# Reading a minibinder's interface with a periplasmic heavy metal sensor

The target was a periplasmic heavy metal sensor from Bacteroidota, possibly a single domain of it: MIFMNCYKIKMKRLIFTMIILVMAGVGAMNGQGQGQGFGQGAIQPDGEKLTAYKIAFFTKNLELTSAEAEKFWPLYNDYSARKNKLLADRLSTMRYASQNEANMSEGELASTADKLAKSFADEAEMVVSFNESLKAVLSPKKIIRLYQVENQYKQQLLRELNQRRQGTGQPGMRGRGGQTG

The starting design was a 64-residue minibinder: MKPMEVLKQFQDEAINSPLPDSYEIGFDLAEFVKENPNLTDEEKKLAREVSMEASFRLEIYLNQ

Predicted structure:
Amino acid sequence: MIFMNCYKIKMKRLIFTMIILVMAGVGAMNGQGQGQGFGQGAIQPDGEKLTAYKIAFFTKNLELTSAEAEKFWPLYNDYSARKNKLLADRLSTMRYASQNEANMSEGELASTADKLAKSFADEAEMVVSFNESLKAVLSPKKIIRLYQVENQYKQQLLRELNQRRQGTGQPGMRGRGGQTG
Amino acid sequence: MKPMEVLKQFQDEAINSPLPDSYEIGFDLAEFVKENPNLTDEEKKLAREVSMEASFRLEIYLNQ
């Protein structure tokens, strides 16, 4: 009984995690993200267009004044760049361990686990430091709203990805590998 | 095609395809796992590794 429940929970969690990442923007958050931002679909392939979309989404949903925006965006862009590098480094570490596990000593595995754990601690410190920097720019209410808006933005992107996948996607939207053959 | 061979193809795409295509493997993986409830332990391990890759690639994408 317990082992069957653990197995079913693990399989449901795998499927659930992937479904949550895919469907959360469409399902649970659809009403909140509906009508926000630039709408749906075709912005994804261009990093510059995605950046402009993000700026518009945050500016609208935080109700940033021009003065707030001038101070906010340099702080947010620095934070975002540091977070992206940390996430990329974490993925690289996990990929290496997954691919080389059989050839890694116990000491190398332990060191890798320590590095992964430290990566989460570093991420938490980045958020705390960012929050402190925002106090000079935004009211506490808007800082709380920022964390909500980040979640809403991710859900909007997930919704747009789901719509692309449901067959409204253009051949070029998935890059060359999505040709079809 | 055997499930292990399909999962290895998913892994290759998740690692080597550009964003956003590489994270979209997560959708295909989810459908594959749903359609194949009797995966071996080794196949389940590979599915978890592909899911990890897709989730991280998605997280990177969502922070752009």
């Amino acid at each position: 009984m317990i082992f069957m429940n653990c197995y079913k929970i693990k399989m449901k969690r795998l499927i659930f995690t992937m479904i949550i990442l895919v469907m959360a923007g469409v399902g649970a958050m659809n009403g909140q993200g509906q009508g926000q931002g630039f709408g749906q679909g075709a912005i994804q392939p261009d990093g510059e267009k995605l950046t402009a979309y993000k700026i518009a989404f945050f500016t609208k949903n935080l109700e940033l004044t021009s003065a707030e925006a001038e101070k906010f965006w340099p702080l947010y862009n620095d934070y975002s760049a540091r977070k992206n590098k940390l996430l990329a480094d974490r993925l690289s570490t996990m990929r290496y361990a997954s691919q080389n596990e059989a050839n890694m000593s116990e000491g190398e595995l332990a060191s890798t686990a320590d590095k992964l754990a430290k990566s989460f601690a570093d991420e938490a410190e980045m958020v705390v430091s960012f929050n402190e920097s925002l106090k000079a720019v935004l009211s506490p209410k808007k800082i709380i709203r920022l964390y909500q808006v980040e979640n809403q933005y991710k859900q909007q992107l997930l919704r747009e990805l789901n719509q692309r996948r449901q067959g409204t996607g253009q051949p070029g939207m998935r890059g060359r590998g999505g040709q079809t053959g | 095609m055997k499930p292990m061979e399909v999962l290895k193809q998913f892994q290759d795409e998740a690692i080597n395809s550009p964003l956003p295509d590489s994270y979209e493997i997560g959708f295909d993986l989810a459908e594959f796992v749903k359609e194949n409830p009797n995966l071996t332990d080794e196949e389940k391990k590979l599915a978890r590794e592909v899911s990890m890759e897709a989730s991280f690639r998605l997280e990177i994408y969502l922070n752009q």

The site was largely helical, with hydrophobic patches bordered by positive charges. Binder helix 3 lay against target L87, L91 and M94 and reached K154 and L157, while binder helix 2 faced target L161, R164 and R165.

All structures and binding outcomes here were computed, not measured. Each trial altered the baseline, meaning the best design up to that point, and was compared with it.

## 1. M52K and L62E

With this pair, predicted binding was looser than the baseline's. Binder M52 had rested on target M94, and binder L62 on target K154 and L157, but the variant could not be placed reliably. Adding charge at hydrophobic contacts was a plausible cause, though the substitutions' effects could not be separated.

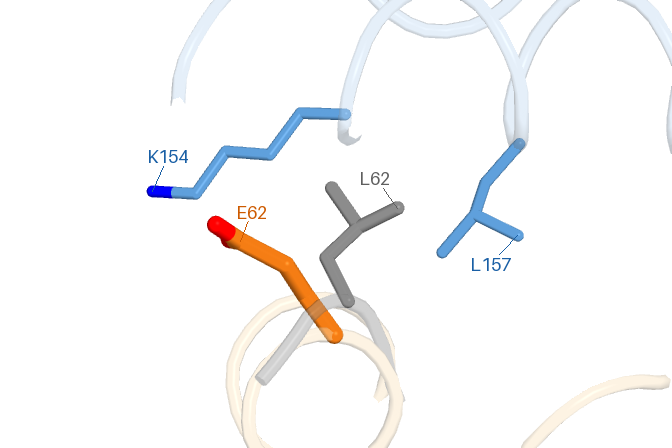
L62E, overlaid on the earlier pose, with the old side chain gray, the new one orange, and target K154 and L157 blue. In every panel, a dashed line is a polar contact in that particular model; the discussion ignores those that don't recur across predictions.

## 2. F56M

With F56M in place, predicted binding was much stronger. Methionine met the same target residues as phenylalanine: R90, L91 and M94. The binder shifted, however, and its Y23 gained packing against target L158 and N162 and a hydrogen bond to N162. Binder E24 lost its salt bridge to target R164, and binder L62 left target K154. A flexible side chain may have let the helix settle better than a rigid ring did. F56M entered the baseline.

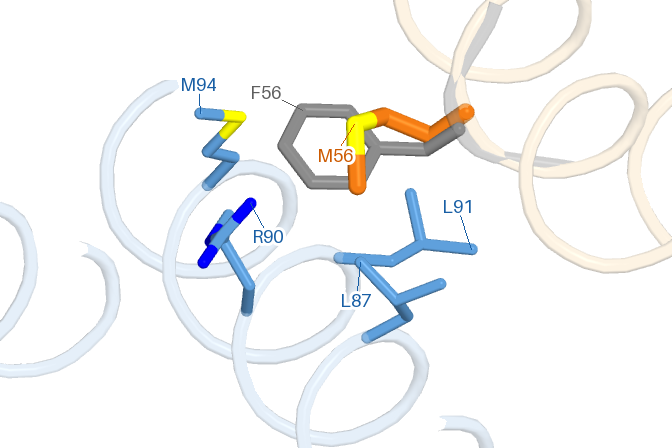
F56M beside target L87, R90, L91 and M94.

## 3. M56F and N63D

This combination was computed to be strongly unfavorable. Binder D63 formed salt bridges with target K83 and K154 in place of asparagine's hydrogen bonds, and lost the backbone hydrogen bond to target S80. Binder F56 kept methionine's partners, while binder E59 lost contact with target L87. Undoing the previous substitution could explain the decline alone, so the effect of N63D remained unclear.

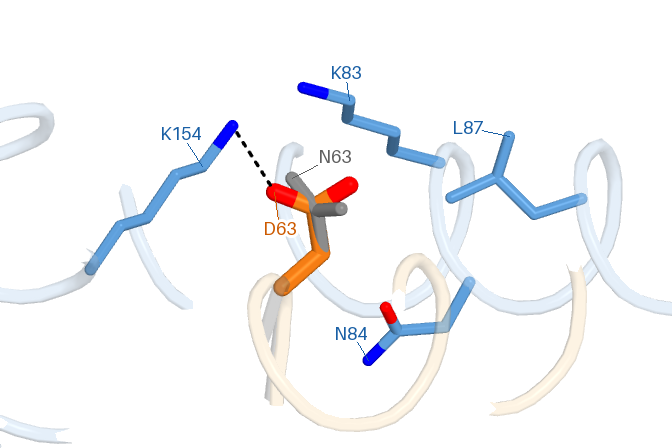
N63D among target K83, N84, L87 and K154.

## 4. M56W

M56W was predicted to reduce affinity sharply. Tryptophan still lay against target R90, L91 and M94, but the pose moved. Binder E24 regained its salt bridge to target R164, while binder Y23 lost target L158 and N162. Both aromatic residues thus fared worse than methionine, suggesting that a ring here kept Y23 from seating fully.

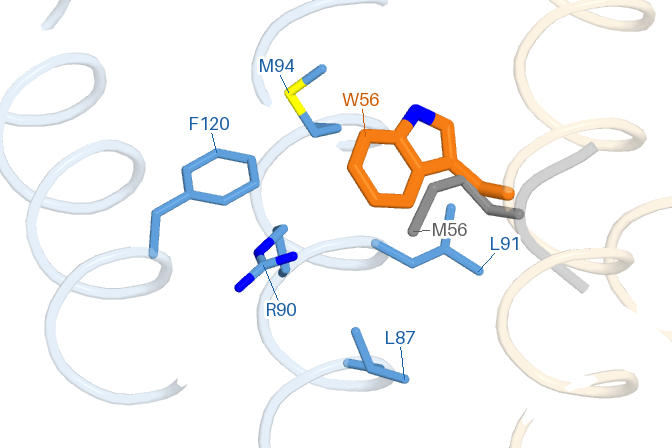
M56W with target L87, R90, L91, M94 and F120.

## 5. S55T

The computed verdict on S55T was greatly worsened binding. Serine had only grazed target I19, and threonine found no consistent partner. In the shifted pose, binder P20 reached target L161 and binder L62 reached target K154. These contacts did not explain the loss.

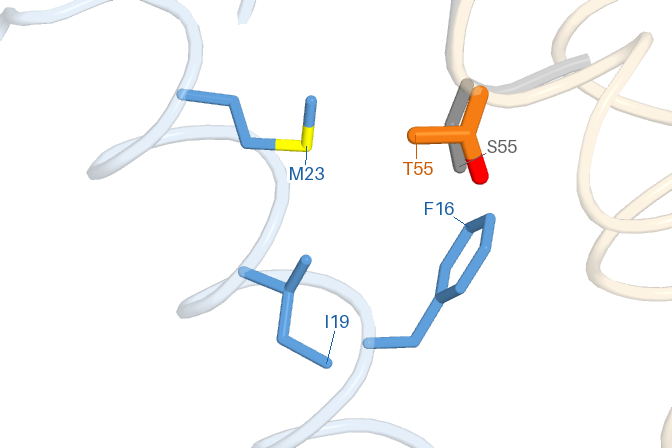
S55T near target F16, I19 and M23.

## 6. E13G

Modelled binding after E13G was far worse than the baseline's. Glycine removed a salt bridge from binder helix 1 to target R176. Binder Y23 also lost packing against target L158 and N162, although binder Q64 gained target L50. Both the missing charge and glycine's tendency to destabilize helices may have contributed.

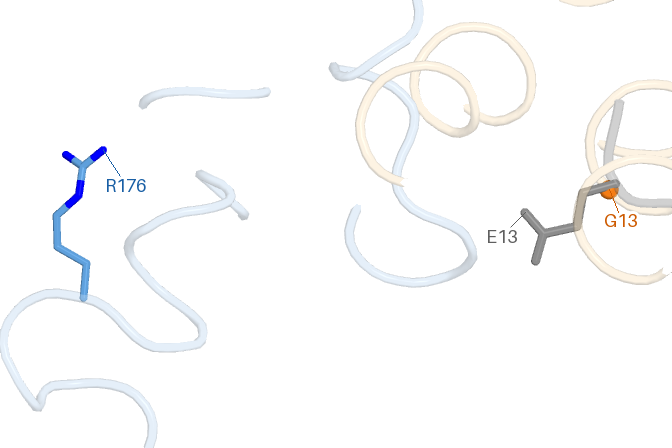
E13G beside target R176.

## 7. G26M

With G26M, predicted binding was about the same as the baseline's. The pose shifted, but neither residue made a lasting target contact, so the added side chain apparently offered the interface little. It was not kept.

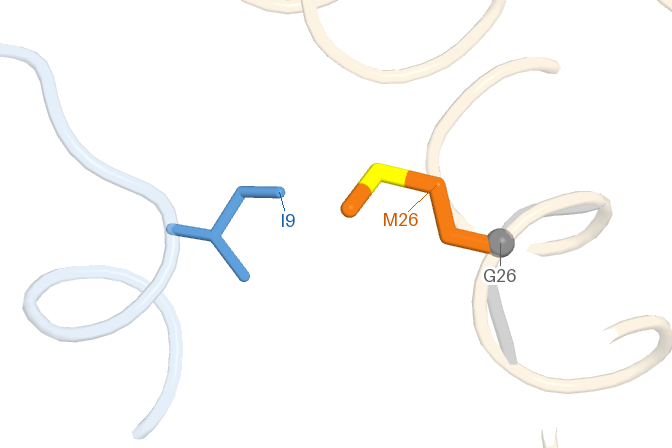
G26M near target I9, with the old binder overlaid on the new pose.

## 8. E24D

With E24D in place, predicted binding was stronger. Glutamate had simply leaned against target R165. Aspartate retained that contact and formed salt bridges with target R164 and R165. Since the charge was unchanged, the shorter side chain presumably positioned its carboxylate better. E24D joined F56M in the baseline.

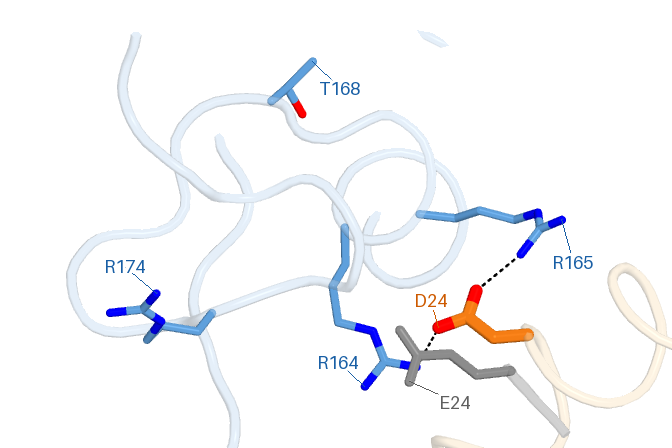
E24D with target R164, R165, T168 and R174.

## 9. Y23A and D24H

These substitutions were computed to be highly unfavorable. Binder Y23 had spanned target L158, L161, N162 and R165 and hydrogen-bonded to N162, whereas alanine scarcely reached L161. Binder H24 touched target L161 but lacked aspartate's salt bridges. A new bridge from binder E31 to target R165 evidently did not compensate. Either substitution could have driven the decline.

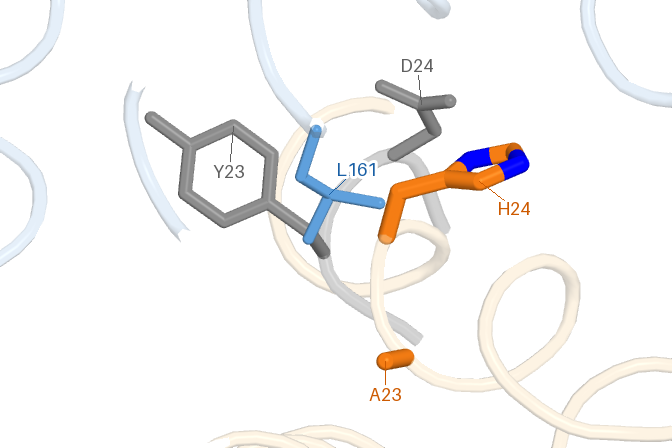
Y23A and D24H near target L161, with the old binder overlaid on the new pose.

## 10. F27K and E49N

Together, F27K and E49N were predicted to enhance affinity. Binder K27 stayed against target R165 but gave up target F16, and binder N49 packed against target S98 where glutamate had made a hydrogen bond. Salt bridges appeared from binder E31 to target R165 and from binder K45 to target E101. These may have supplied the gain, though neither substitution could be credited alone. Both were carried forward.

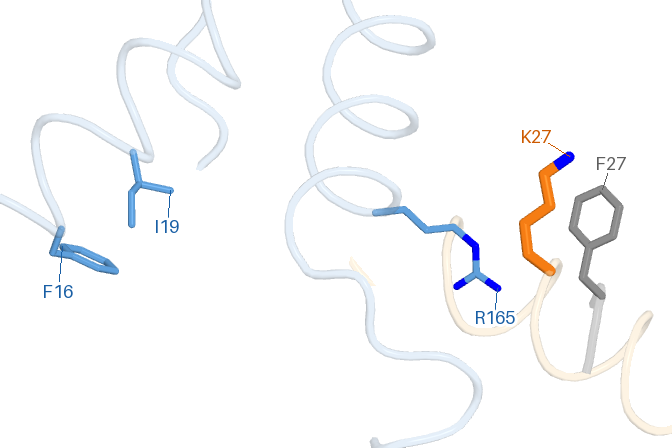
F27K with target F16, I19 and R165.

## 11. E35L

Predicted binding held steady with E35L. Neither side chain consistently engaged the target. The bridge from binder E31 to target R165 disappeared without evident cost, suggesting that it was dispensable. The baseline was retained.

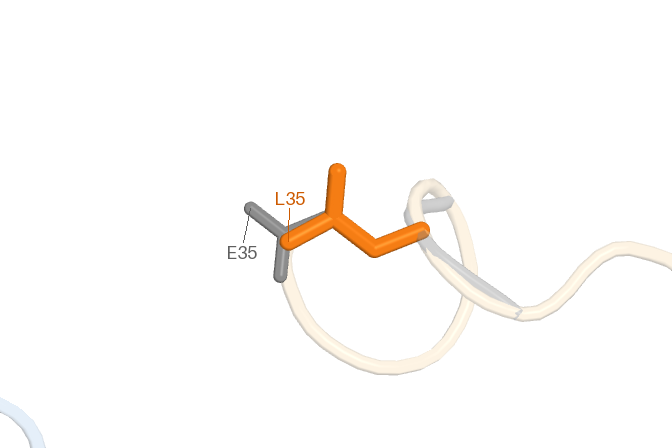
E35L, with the old binder overlaid on the new pose and no target residue close enough to draw.

## 12. Q9K and M52K

Modelled binding after this pair was far worse than the baseline's. Binder Q9 had lacked a stable target partner, while binder M52 had rested on target M94. As in trial 1, which also included M52K, no reliable pose emerged. That cast suspicion on a lysine facing target M94 and the positive R95, but M52K was never tested alone.

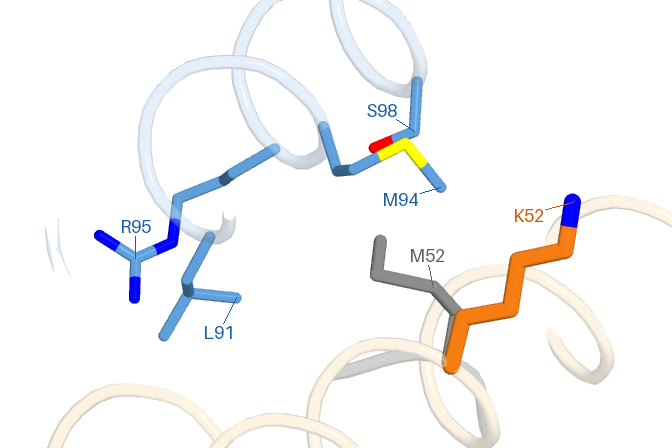
M52K, overlaid on the earlier pose, with target L91, M94, R95 and S98.

## 13. P18Y and M52L

This variant's predicted binding was looser than the baseline's. Binder Y18 gained a contact with target P45, and binder L52 preserved the one with target M94, so the contacts offered no clear explanation. Losing proline may have loosened the loop, or branched leucine may have fitted less well.

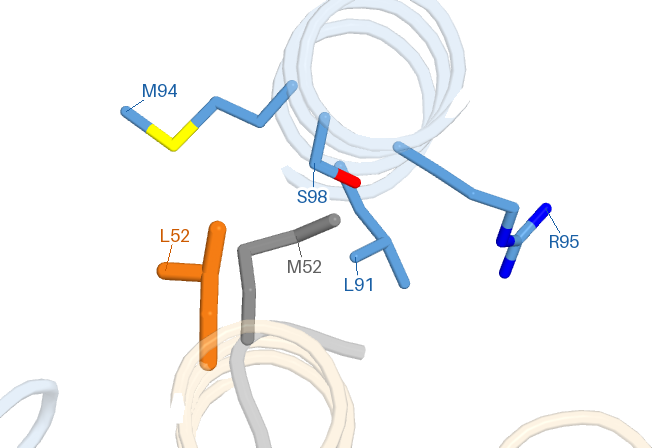
M52L beside target L91, M94, R95 and S98.

## 14. L62D

With L62D in place, predicted binding was weaker. Leucine had nestled against target L157 and L158, whereas aspartate met target K154. Binder Y23 lost target R165, binder Y61 lost target L161, and binder N63 traded its hydrogen bond to target K154 for a backbone one to S80. A carboxylate was presumably a poor match for the target's leucines.

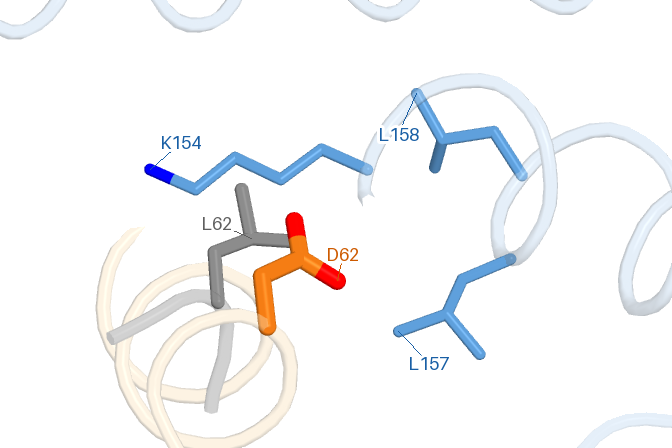
L62D with target K154, L157 and L158.

## 15. I60W

I60W was computed to be strongly unfavorable. Tryptophan kept isoleucine's contacts with target L87 and L91 and added target F38, N84 and A88. Other packing appeared as the binder shifted, but its Y23 lost packing against target L158, L161 and N162. The bulky ring seemed to gain local contacts at the expense of more valuable ones.

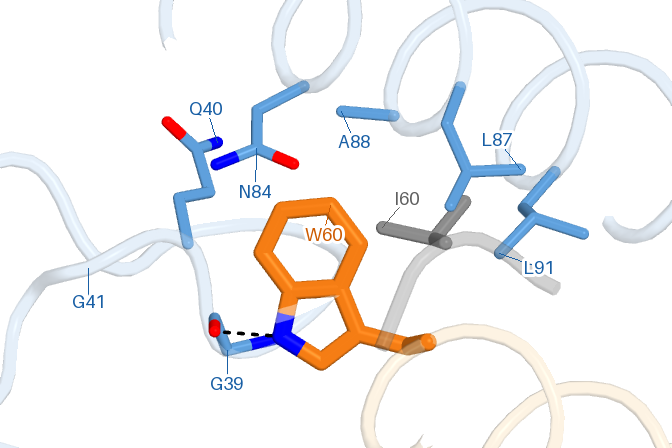
I60W among target residues including N84, L87, A88 and L91.

## 16. P20K and D28L

This pair was predicted to reduce affinity. Binder P20 had made a backbone hydrogen bond to target R164, and binder D28 had formed salt bridges with target R165 and R176. Their replacements only brushed the target, and binder D24 also lost its bridge to R165. Making the binder less negative near these arginines probably hurt, though each substitution's share was unknown.

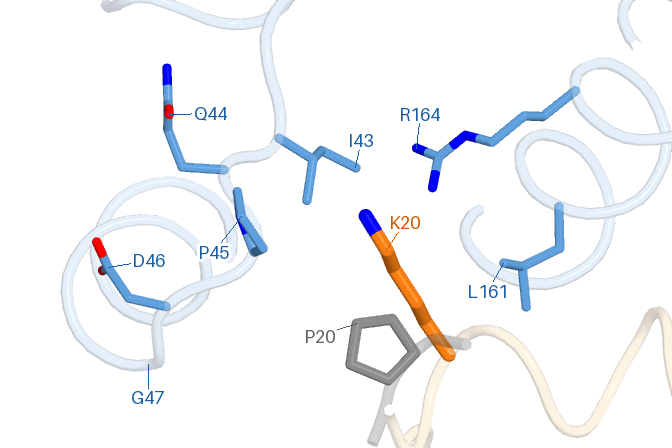
P20K near target I43 through G47, L161 and R164.

## 17. F10L

The computed verdict on F10L was essentially unchanged binding. Leucine lost phenylalanine's contact with target R176, and binder N49 left target S98. New salt bridges from binder E13 and D28 to target R174 may have offset those losses. F10L was not kept.

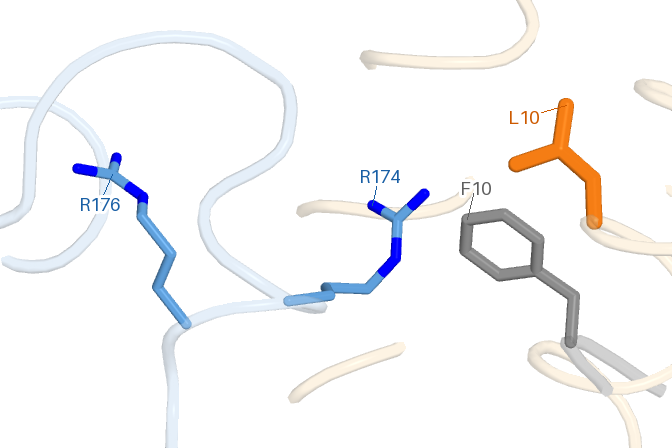
F10L near target R174 and R176.

## 18. L62K

Modelled binding after L62K was far worse than the baseline's. The binder adopted a different pose. Instead of meeting target L157 and L158, binder K62 lay against target N84 and L87, hydrogen-bonding to N84 and making a backbone hydrogen bond to target K83. Together with L62D, this suggested that neither charge could replace leucine's hydrophobic packing.

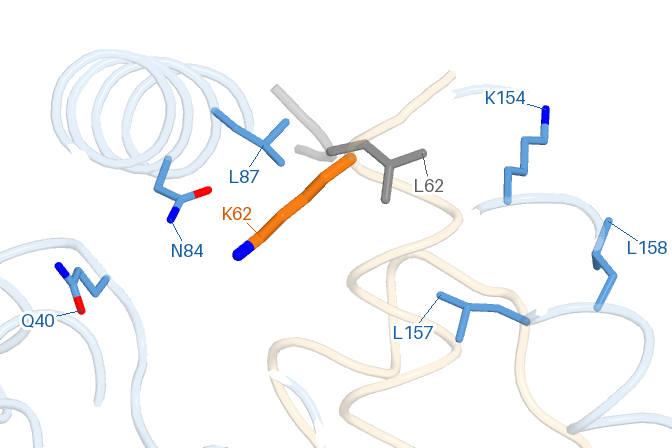
L62K with target Q40, N84, L87, K154, L157 and L158.

## The best design and what the predictions favor

The best design carried E24D, F27K, E49N and F56M and was predicted to bind far better than the start, with a confidently modelled interface.

Its sequence was: MKPMEVLKQFQDEAINSPLPDSYDIGKDLAEFVKENPNLTDEEKKLARNVSMEASMRLEIYLNQ

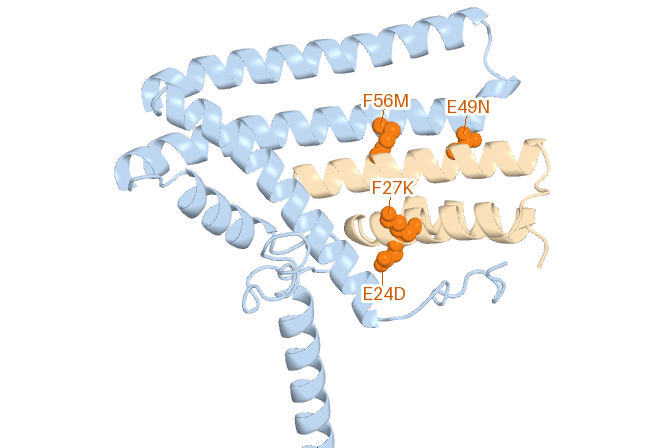
The final complex, with the target pale blue, the binder pale orange, and side chains that differ from the start as orange spheres.

Along binder helix 3, the predictions favored hydrophobic side chains of moderate size. Flexible M56 suited target R90, L91 and M94, I60 suited target L87 and L91, and L62 suited target L157 and L158. Binder M52 also appeared useful, although it was only changed in pairs.

Opposite target R164, R165 and R176, they favored acidic binder residues: a short aspartate at 24, glutamate at 13 and, less certainly, aspartate at 28. Binder Y23 supplied an aromatic ring and a hydrogen bond around target L158, L161 and N162, and several large predicted losses coincided with its displacement. Binder K27 and N49 were favored as a pair.

The predictions argued against aromatic rings at binder position 56, tryptophan at 60, charge at 62, glycine at 13, threonine at 55 and probably lysine at 52. Overall, they favored side chains that fitted the hydrophobic patches while leaving Y23 and the neighboring acids seated against the target.